# Fitting an antibody to a Legionella DUF2795 protein

How can an antibody grip a surface where a little hydrocarbon lies among many polar groups? This site, on a DUF2795 domain-containing protein from Legionella, mixed proline, isoleucine and leucine with serine, threonine, glutamine and lysine across helices and loops. Covering such a surface displaces water, and buried polar groups then need new partners.

Nothing was tested in an assay: all structures and effects on binding were model predictions.

Target sequence: MSRSQDINPIEVQKYLKGINFPASKQNIIDCAKKNGAPSEVVDTIKNIKEEQFSSPTDISKHINKH

Starting antibody Fv: VH: QVQLQESGPGLVKPSETLSLTCTVSGGSISSNNLDLGWIRQPPGKGLEWIGSIDSSGSPYYNPSLKSRVTISVDTSKNQFSLKMNSMTAADTAVYYCARQQDLFYLLLRDDDSDVDYYWGQGTLVTVSS VL: QSALTQPPSVSGAPGQRVAISCTGSSAGSLFSGLVHWYQQLPRTAPKLLIYGNDKRASGVPDRFSGSQSGTSASLVITGLQPEDEADYFCQSVDLDSYLGVFGTGTKVTVL

The two are predicted to dock like this:
């Protein structure tokens, strides 16, 4: 099943060049938009429950959590 | 220049606990986007991550080992360590410590600077009665 | 836990091209699509060769190149040299544990 919320974390990380850590969800959204992320990637980030992230791996592990 | 050196016993009896320490010189063990971890390689075989700790102190353990593994960091000594309980002959391997950039971060890099990647020379641990 | 599959060995004469594949071994599992490559000379720790699928680490000659597509990655060595004789490992990230997962390893022999 390829639900709209089950995205490979690499497809999000591609749009995060230049991000600094620790990062807030808004920092990540802004960075993704600046790097041209499509709306589905931005929506994926918005749906993450966590608000602060310490590393790129930290973002990846939370992308598809419920 | 950053260097890592493993220290600890080369021989461990079955059922006992392995304790290894990695000493980092020429740089701090604390930095954004740097992971500290342990990898092993049985003689003549492939590489296996045991676990790592990220810059926030969050641990990541190999699921097959996590019930008997603890990785800890002592920033005051610029050291990190591995404890592995209940050793068996199957645990005989060269054990490497490593300090390296977050694996996803390597995709995000926007510059030509050197990748932060340092492993120790490895230490053979033999488990035998 | 799944491993990445590599051929056990490849060989070539000096000056030739060799390619090493690295393939996800689990059907239906998410493959991260992020692959790094390491060179391991005898009795030494592995050294980073290619990161982020296709970027060369500092000091790595341009005869080494990497690529990734789907659930597979490839390391190519052109202009093979005697010093390239070594073991080569790919590594990806396991999307369940978020820990690195190495390939099975490939011995390159220079004939």
């Amino acid at each position: 099943m390829s639900r709209s919320q089950d995205i490979n974390p690499i497809e999000v990380q591609k749009y995060l060049k230049g991000i600094n850590f620790p990062a807030s969800k808004q920092n990540i959204i802004d960075c993704a938009k600046k790097n041209g992320a499509p709306s589905e990637v931005v929506d994926t980030i918005k749906n993450i429950k966590e608000e602060q992230f310490s590393s790129p791996t930290d973002i990846s592990k939370h992308i598809n959590k419920h | 220049q950053v260097q890592l050196q493993e220290s600890g016993p080369g021989l461990v009896k079955p059922s006992e606990t392995l304790s290894l320490t990695c000493t980092v010189s020429g740089g701090s063990i604390s930095s954004n986007n740097l992971d500290l971890g342990w990898i092993r390689q049985p003689p003549g075989k492939g590489l296996e991550w045991i676990g790592s700790i990220d810059s926030s102190g969050s641990p990541y353990y190999n699921p097959s080992l996590k019930s008997r593994v603890t990785i800890s960091v002592d920033t005051s000594k610029n050291q990190f360590s591995l404890k592995m309980n209940s050793m068996t002959a199957a645990d005989t391997a060269v054990y490497y410590c490593a300090r390296q950039q977050d694996l996803f971060y390597l995709l995000l890099r926007d510059d030509d600077s050197d990748v932060d990647y340092y492993w120790g020379q490895g230490t053979l641990v033999t488990v035998s009665s | 836990q799944s491993a990445l599959t590599q051929p056990p060995s490849v060989s070539g004469a000096p000056g030739q091209r060799v390619a090493i594949s690295c393939t996800g071994s689990s059907a239906g599992s998410l493959f991260s699509g992020l692959v790094h490559w390491y060179q391991q000379l005898p009795r030494t720790a592995p050294k980073l060769l290619i990161y982020g699928n296709d970027k060369r680490a500092s000091g790595v000659p341009d005869r080494f190149s990497g690529s990734q597509s789907g659930t597979s990655a490839s390391l190519v060595i052109t202009g093979l040299q005697p010093e390239d004789e070594a073991d080569y490992f790919c590594q990806s990230v396991d999307l369940d544990s978020y820990l690195g997962v190495f390939g099975t390893g490939t011995k390159v022999t220079v004939l």

Numbering runs sequentially along each chain. Antibody residues are marked heavy or light, and all others belong to the target. Each mutant was compared with the parent sequence, meaning the best design up to that point.

## Heavy Tyr105 to Gly, light Tyr98 to Arg

With heavy Tyr105 changed to Gly and light Tyr98 to Arg, predicted affinity fell sharply. Heavy Tyr105 had rested on the target's Pro56, while light Tyr98 had lain against Thr57, Ser60 and Lys61 and hydrogen-bonded to the Ser60 backbone. The mutant could not be placed reliably. Losing either ring might have been responsible, as might bringing arginine near a lysine.

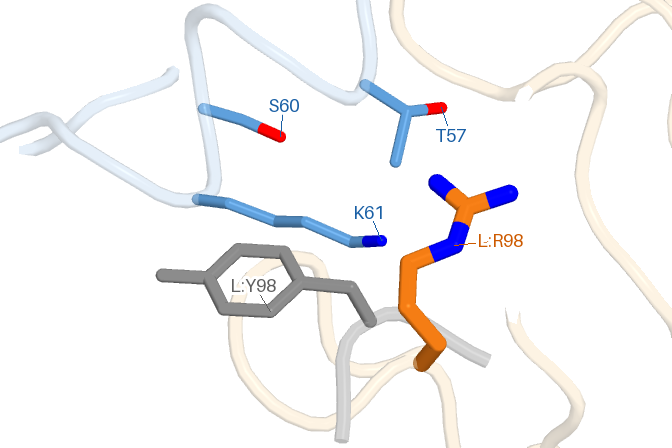
Light Tyr98 to Arg beside Thr57, Ser60 and Lys61, with the old side chain gray, the new one orange and target residues blue. Each close-up shows one of several predicted models, with close polar atoms joined by dashes; the text goes by what most predictions agree on, which may be fewer bonds.

## Heavy Ser56 to Pro, heavy Asp102 to Glu

Changing heavy Ser56 to Pro and heavy Asp102 to Glu left predicted affinity about level, so the parent sequence stayed. Proline replaced a hydrogen bond to the target's Ser54 with packing. Glutamate kept aspartate's bonds to the side chain and backbone of Thr57 and added one to the target's Ser55. The longer carboxylate apparently could do the same job.

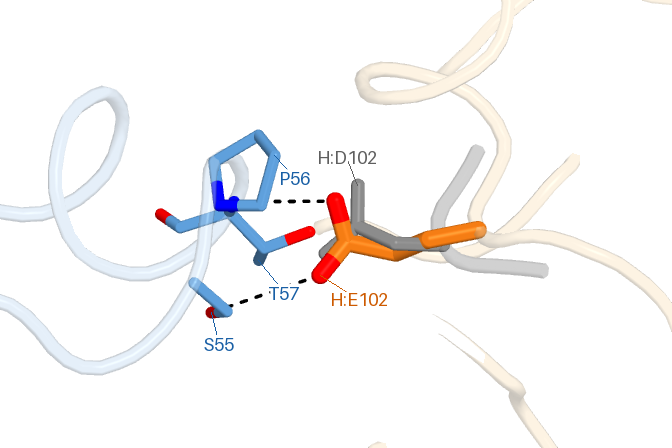
Heavy Asp102 to Glu with the target's Ser55, Pro56 and Thr57.

## Heavy Asn33 to Ile, heavy Asp102 to Met

Predicted affinity fell when heavy Asn33 became Ile and heavy Asp102 became Met. Isoleucine packed on the target's Pro56, which asparagine had only grazed, but methionine held no lasting contact. The lost hydrogen bonds to Thr57 were a plausible cause, although the paired changes left that open.

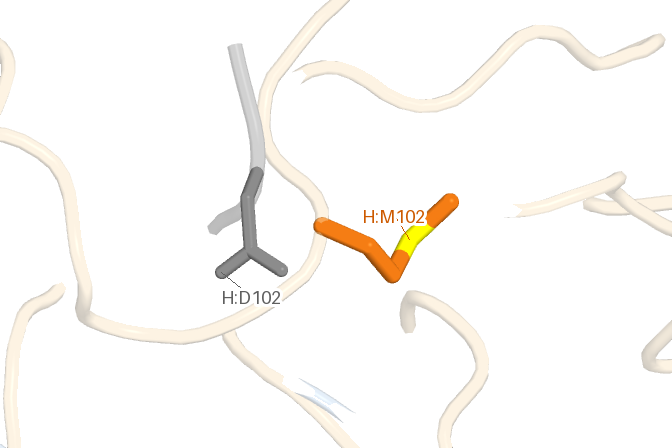
Heavy Asp102 to Met, with the old binder laid onto the new pose and no target residue near enough to draw.

## Heavy Arg109 to Tyr, light Tyr98 to Arg

Heavy Arg109 to Tyr, combined with light Tyr98 to Arg, brought a steep fall in predicted affinity. No dependable pose emerged. Heavy Arg109 had merely brushed Lys17, so suspicion fell on light Tyr98, whose broad contact with Thr57, Ser60 and Lys61 had also been disturbed in the first mutant.

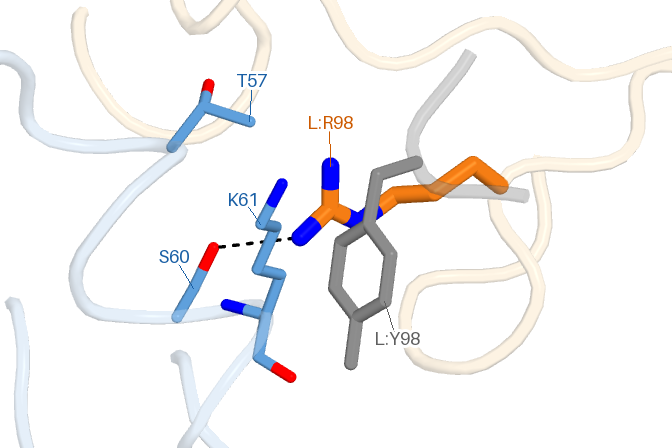
Light Tyr98 to Arg near the target's Thr57, Ser60 and Lys61.

## Heavy Phe104 to Leu, light Leu34 to Tyr

The mutant with heavy Phe104 to Leu and light Leu34 to Tyr fell in predicted affinity. Phenylalanine had spanned Ile10, Gln13, Pro56, Thr57 and Ser60, whereas leucine reached only Pro56 and Thr57. The new light Tyr34 scarcely met Ile10, on which light Leu34 had packed. Neighboring contacts with Asn8, Pro9 and Ile10 also vanished, suggesting that this side of the interface had loosened.

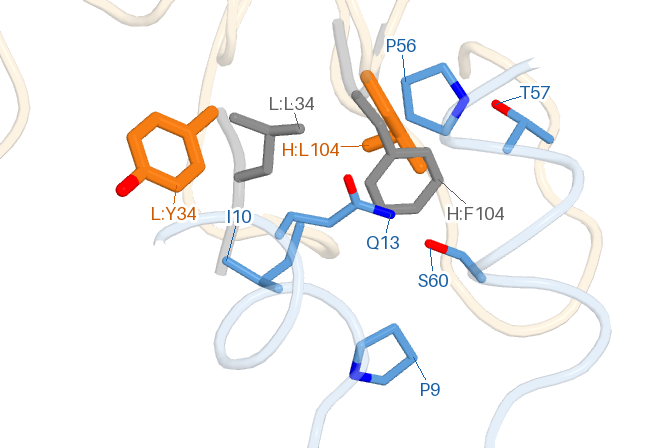
Heavy Phe104 to Leu and light Leu34 to Tyr among the target's Pro9, Ile10, Gln13, Pro56, Thr57 and Ser60.

## Heavy Ser55 to His, Tyr105 to Glu and Leu108 to Gln

Heavy Ser55 to His, Tyr105 to Glu and Leu108 to Gln together raised predicted affinity, and this mutant became the parent sequence. Heavy His55 found no stable partner, and heavy Glu105 packed on Pro56 as tyrosine had. Heavy Leu108 had packed on Gln13, Leu16 and Pro56. Glutamine instead hydrogen-bonded to the side chain and backbone of Gln13 while lying against Leu16 and Lys17. An amide seemed suited to this partly polar patch, though no single change could yet be credited.

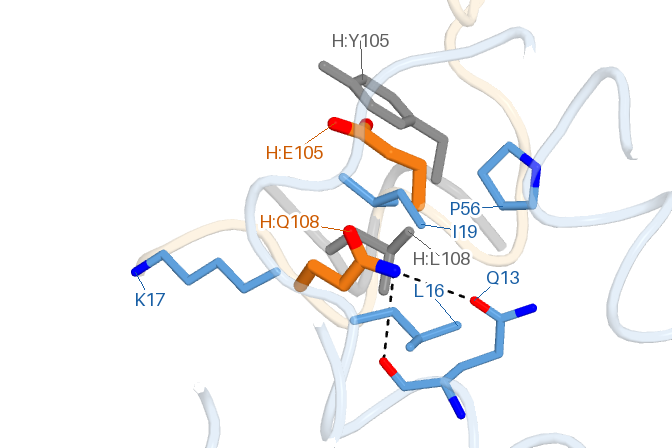
Heavy Leu108 to Gln and heavy Tyr105 to Glu with the target's Gln13, Leu16, Lys17, Ile19 and Pro56.

## Heavy Ser56 to Met, heavy Leu103 to Phe

Predicted affinity rose with heavy Ser56 to Met and heavy Leu103 to Phe, and both were carried forward. Serine had by now only grazed the target's Ser54, but methionine packed on it and on Pro22. Phenylalanine just brushed Thr57, where leucine had made no steady contact. The added packing may have outweighed light-chain contacts lost at Asn8 and Ile10.

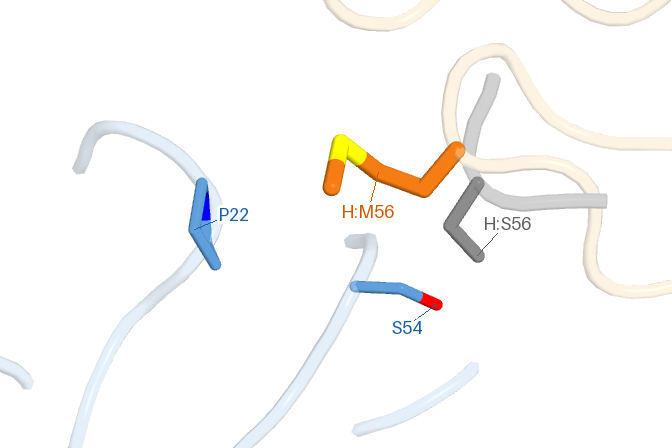
Heavy Ser56 to Met beside the target's Pro22 and Ser54.

## Heavy Gln108 to Gly, light Gly33 to Glu

Replacing heavy Gln108 with Gly and light Gly33 with Glu made predicted affinity fall steeply. The pose became uncertain. Glycine removed the side chain that had bonded to Gln13 and packed on Leu16, while glutamate introduced bulk and charge near the nonpolar Ile10. Either could have been costly.

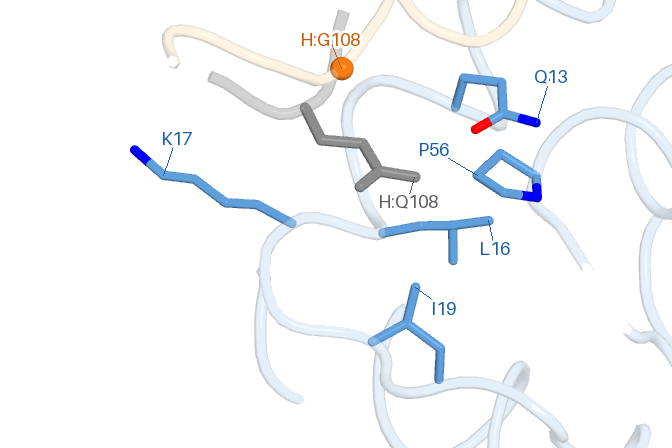
Heavy Gln108 to Gly near the target's Gln13, Leu16, Lys17, Ile19 and Pro56.

## Light Tyr98 to His

Light Tyr98 to His, made alone, caused a large fall in predicted affinity. In the parent sequence, tyrosine had covered Thr57, Ser60 and Lys61 and hydrogen-bonded to Asn64. Histidine retained only Lys61. Aromaticity was evidently not enough, and the larger ring with its hydroxyl probably supplied the necessary reach.

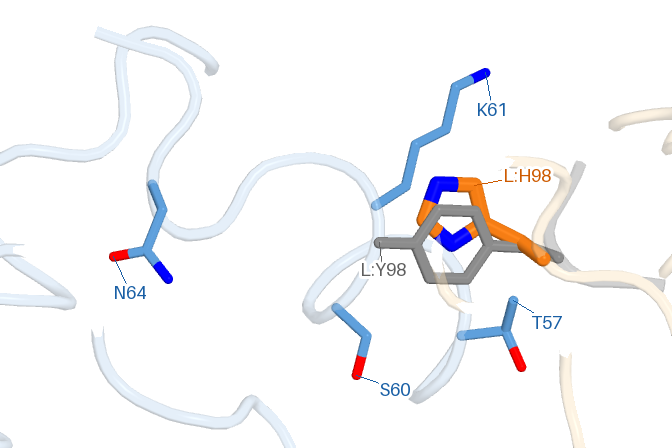
Light Tyr98 to His with the target's Thr57, Ser60, Lys61 and Asn64.

## Heavy Asp102 to Met

On its own, heavy Asp102 to Met lowered predicted affinity sharply. No reliable complex was obtained. Aspartate had bonded to Thr57 near the start of a helix, where exposed backbone NH groups welcome a carboxylate. Methionine is a poor hydrogen-bond acceptor, which would explain why it could not stand in as glutamate had.

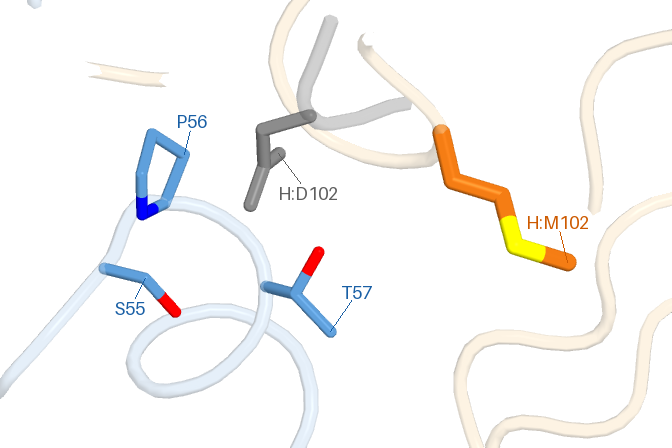
Heavy Asp102 to Met, laid onto the earlier design's pose, beside the target's Ser55, Pro56 and Thr57.

## Heavy Asp54 to Gly, heavy Phe104 to His, light Leu95 to Gly

Predicted affinity fell a long way with heavy Asp54 to Gly, heavy Phe104 to His and light Leu95 to Gly. The mutant had no trustworthy pose. Aspartate had hydrogen-bonded to the target's Ser54 and Ser55, phenylalanine had bridged the Ile10 and Pro56 helices, and leucine had grazed Asn64. A more polar central ring was one possible cause among several.

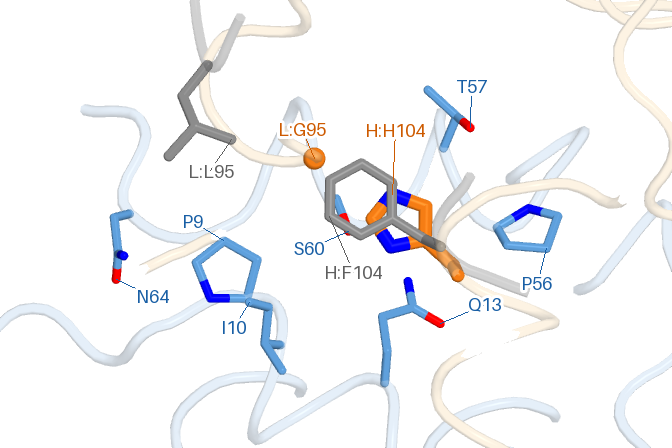
Heavy Phe104 to His and light Leu95 to Gly with the target's Pro9, Ile10, Gln13, Pro56, Thr57, Ser60 and Asn64.

## Heavy Asp102 to Ile

Isoleucine in place of heavy Asp102 produced a large fall in predicted affinity. The bonds to Thr57 disappeared, isoleucine found no steady contact, and the pose shifted. The light chain regained Asn8 and Ile10, but heavy Phe104 lost Ser60. As with methionine, a nonpolar side chain apparently could not replace the carboxylate.

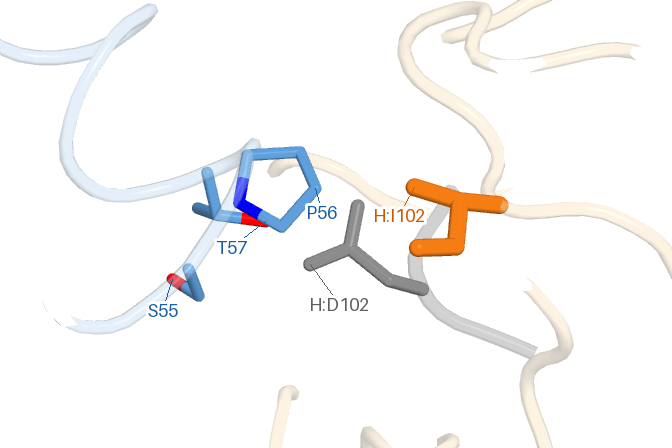
Heavy Asp102 to Ile near the target's Ser55, Pro56 and Thr57.

## Heavy His55 to Ser

Returning heavy His55 to Ser hardly moved predicted affinity, and the parent sequence kept histidine. That side chain had only skimmed the target's Phe21 and Ser54, and serine made no lasting contact. Histidine had therefore probably contributed little to the earlier triple change.

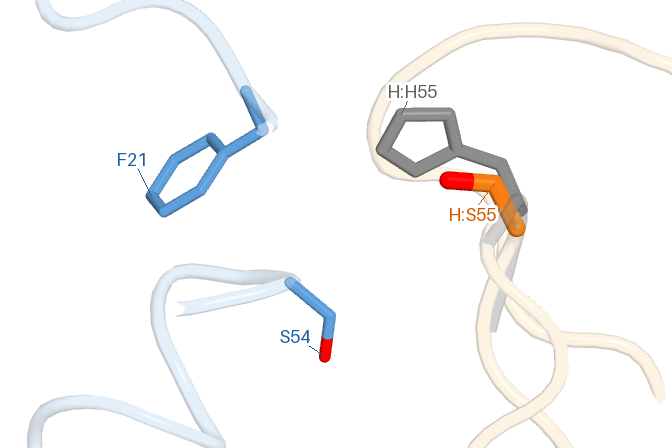
Heavy His55 to Ser beside the target's Phe21 and Ser54.

## Heavy Leu107 to Ala

Shortening heavy Leu107 to Ala raised predicted affinity, giving a new parent sequence. Leucine had packed on Ile10 and Gln13, and alanine kept only Ile10. However, heavy Gln108 now packed on Gln13, light Leu34 returned to Ile10, and the light Ser32 backbone bonded to Asn8 again. The smaller side chain may have let its neighbors settle closer.

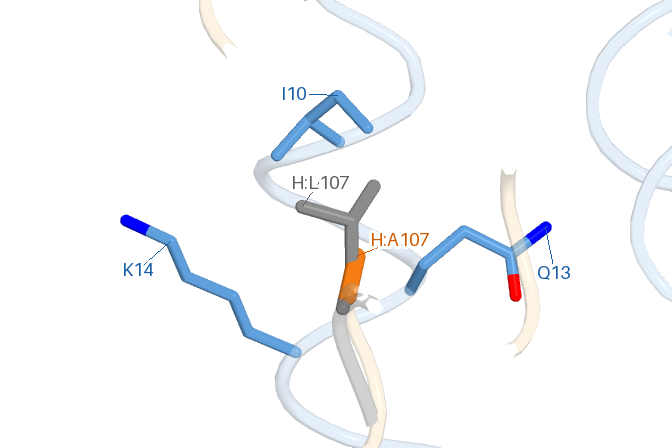
Heavy Leu107 to Ala with the target's Ile10, Gln13 and Lys14.

## Heavy Gln108 to Leu

When heavy Gln108 reverted to Leu, predicted affinity fell. Leucine packed on Ile10, Gln13 and Lys14, but gave up the hydrogen bond to Gln13 and the contact with Leu16. Heavy Glu105 and heavy Ala107 also lost their packing. This isolated change supported glutamine here, perhaps because its amide helped position the loop.

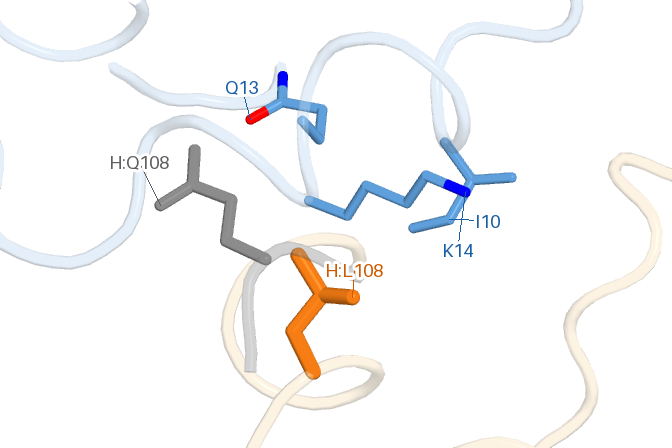
Heavy Gln108 to Leu, with the old binder laid onto the new pose, near the target's Ile10, Gln13 and Lys14.

## Heavy Ser58 to Asp

Predicted affinity held roughly steady after heavy Ser58 became Asp, and the change was not kept. Serine had lightly touched the target's Ser54, whereas aspartate sat near the target's Asp58. Like charges repel, so the contacts did not explain this tolerance.

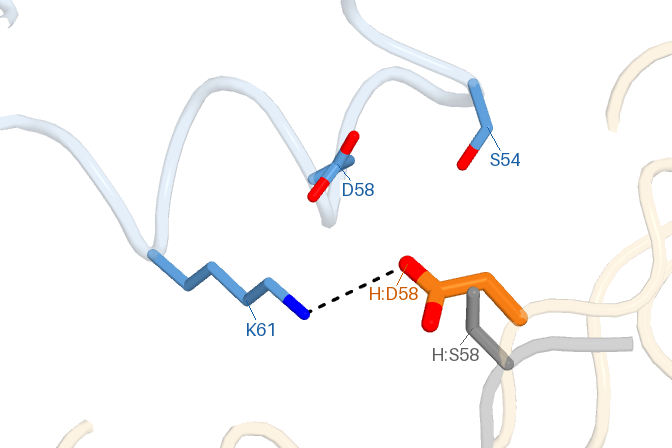
Heavy Ser58 to Asp beside the target's Ser54, Asp58 and Lys61.

## Heavy Phe104 to Leu, light Tyr98 to Gly

Pairing heavy Phe104 to Leu with light Tyr98 to Gly led to a severe fall in predicted affinity. Leucine kept Gln13, Pro56, Thr57 and Ser60 but lost Pro9 and Ile10. Glycine only grazed Thr57 and Lys61, without tyrosine's bond to the Ser60 backbone. Heavy Tyr60 gained packing on Lys61, apparently too little to offset the missing rings.

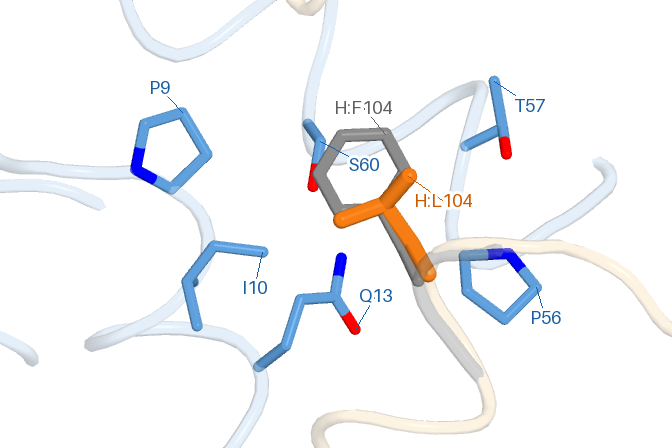
Heavy Phe104 to Leu among the target's Pro9, Ile10, Gln13, Pro56, Thr57 and Ser60.

## The resulting design

The best design was the heavy Leu107 to Ala mutant, which also carried heavy His55, Met56, Phe103, Glu105 and Gln108 with an unchanged light chain. Its predicted affinity stood far above that of the start, and its interface was modelled with confidence.

Final sequence: VH: QVQLQESGPGLVKPSETLSLTCTVSGGSISSNNLDLGWIRQPPGKGLEWIGSIDHMGSPYYNPSLKSRVTISVDTSKNQFSLKMNSMTAADTAVYYCARQQDFFELAQRDDDSDVDYYWGQGTLVTVSS VL: QSALTQPPSVSGAPGQRVAISCTGSSAGSLFSGLVHWYQQLPRTAPKLLIYGNDKRASGVPDRFSGSQSGTSASLVITGLQPEDEADYFCQSVDLDSYLGVFGTGTKVTVL

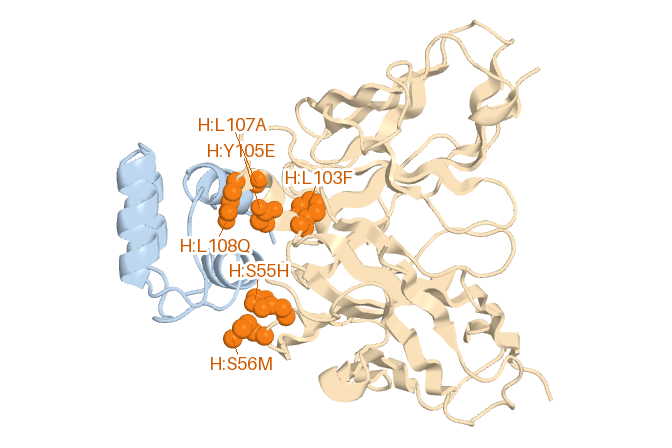
The whole final complex, with the target pale blue, the binder pale orange and side chains that differ from the start as orange spheres.

## What this target wants from a binder

The predictions favored a carboxylate at heavy 102 to hydrogen-bond with Thr57, and tyrosine at light 98 to cover Thr57, Ser60 and Lys61. Phenylalanine at heavy 104 bridged the two helices, and every mutant replacing it fell in predicted affinity, although it was never changed alone.

Beside Ile10 and Gln13, the predictions preferred a small alanine at heavy 107 and a hydrogen-bonding glutamine at heavy 108. Heavy Met56 against the target's Ser54 was favored only in company with heavy Phe103. Heavy Asp110 kept a salt bridge to Lys17, whose value went untested, while heavy 55 and 58 tolerated the alternatives tried.

The changes to avoid, on these predictions, were nonpolar side chains at heavy 102, leucine at heavy 107 or 108, and loss of the large rings at light 98 and, less certainly, heavy 104.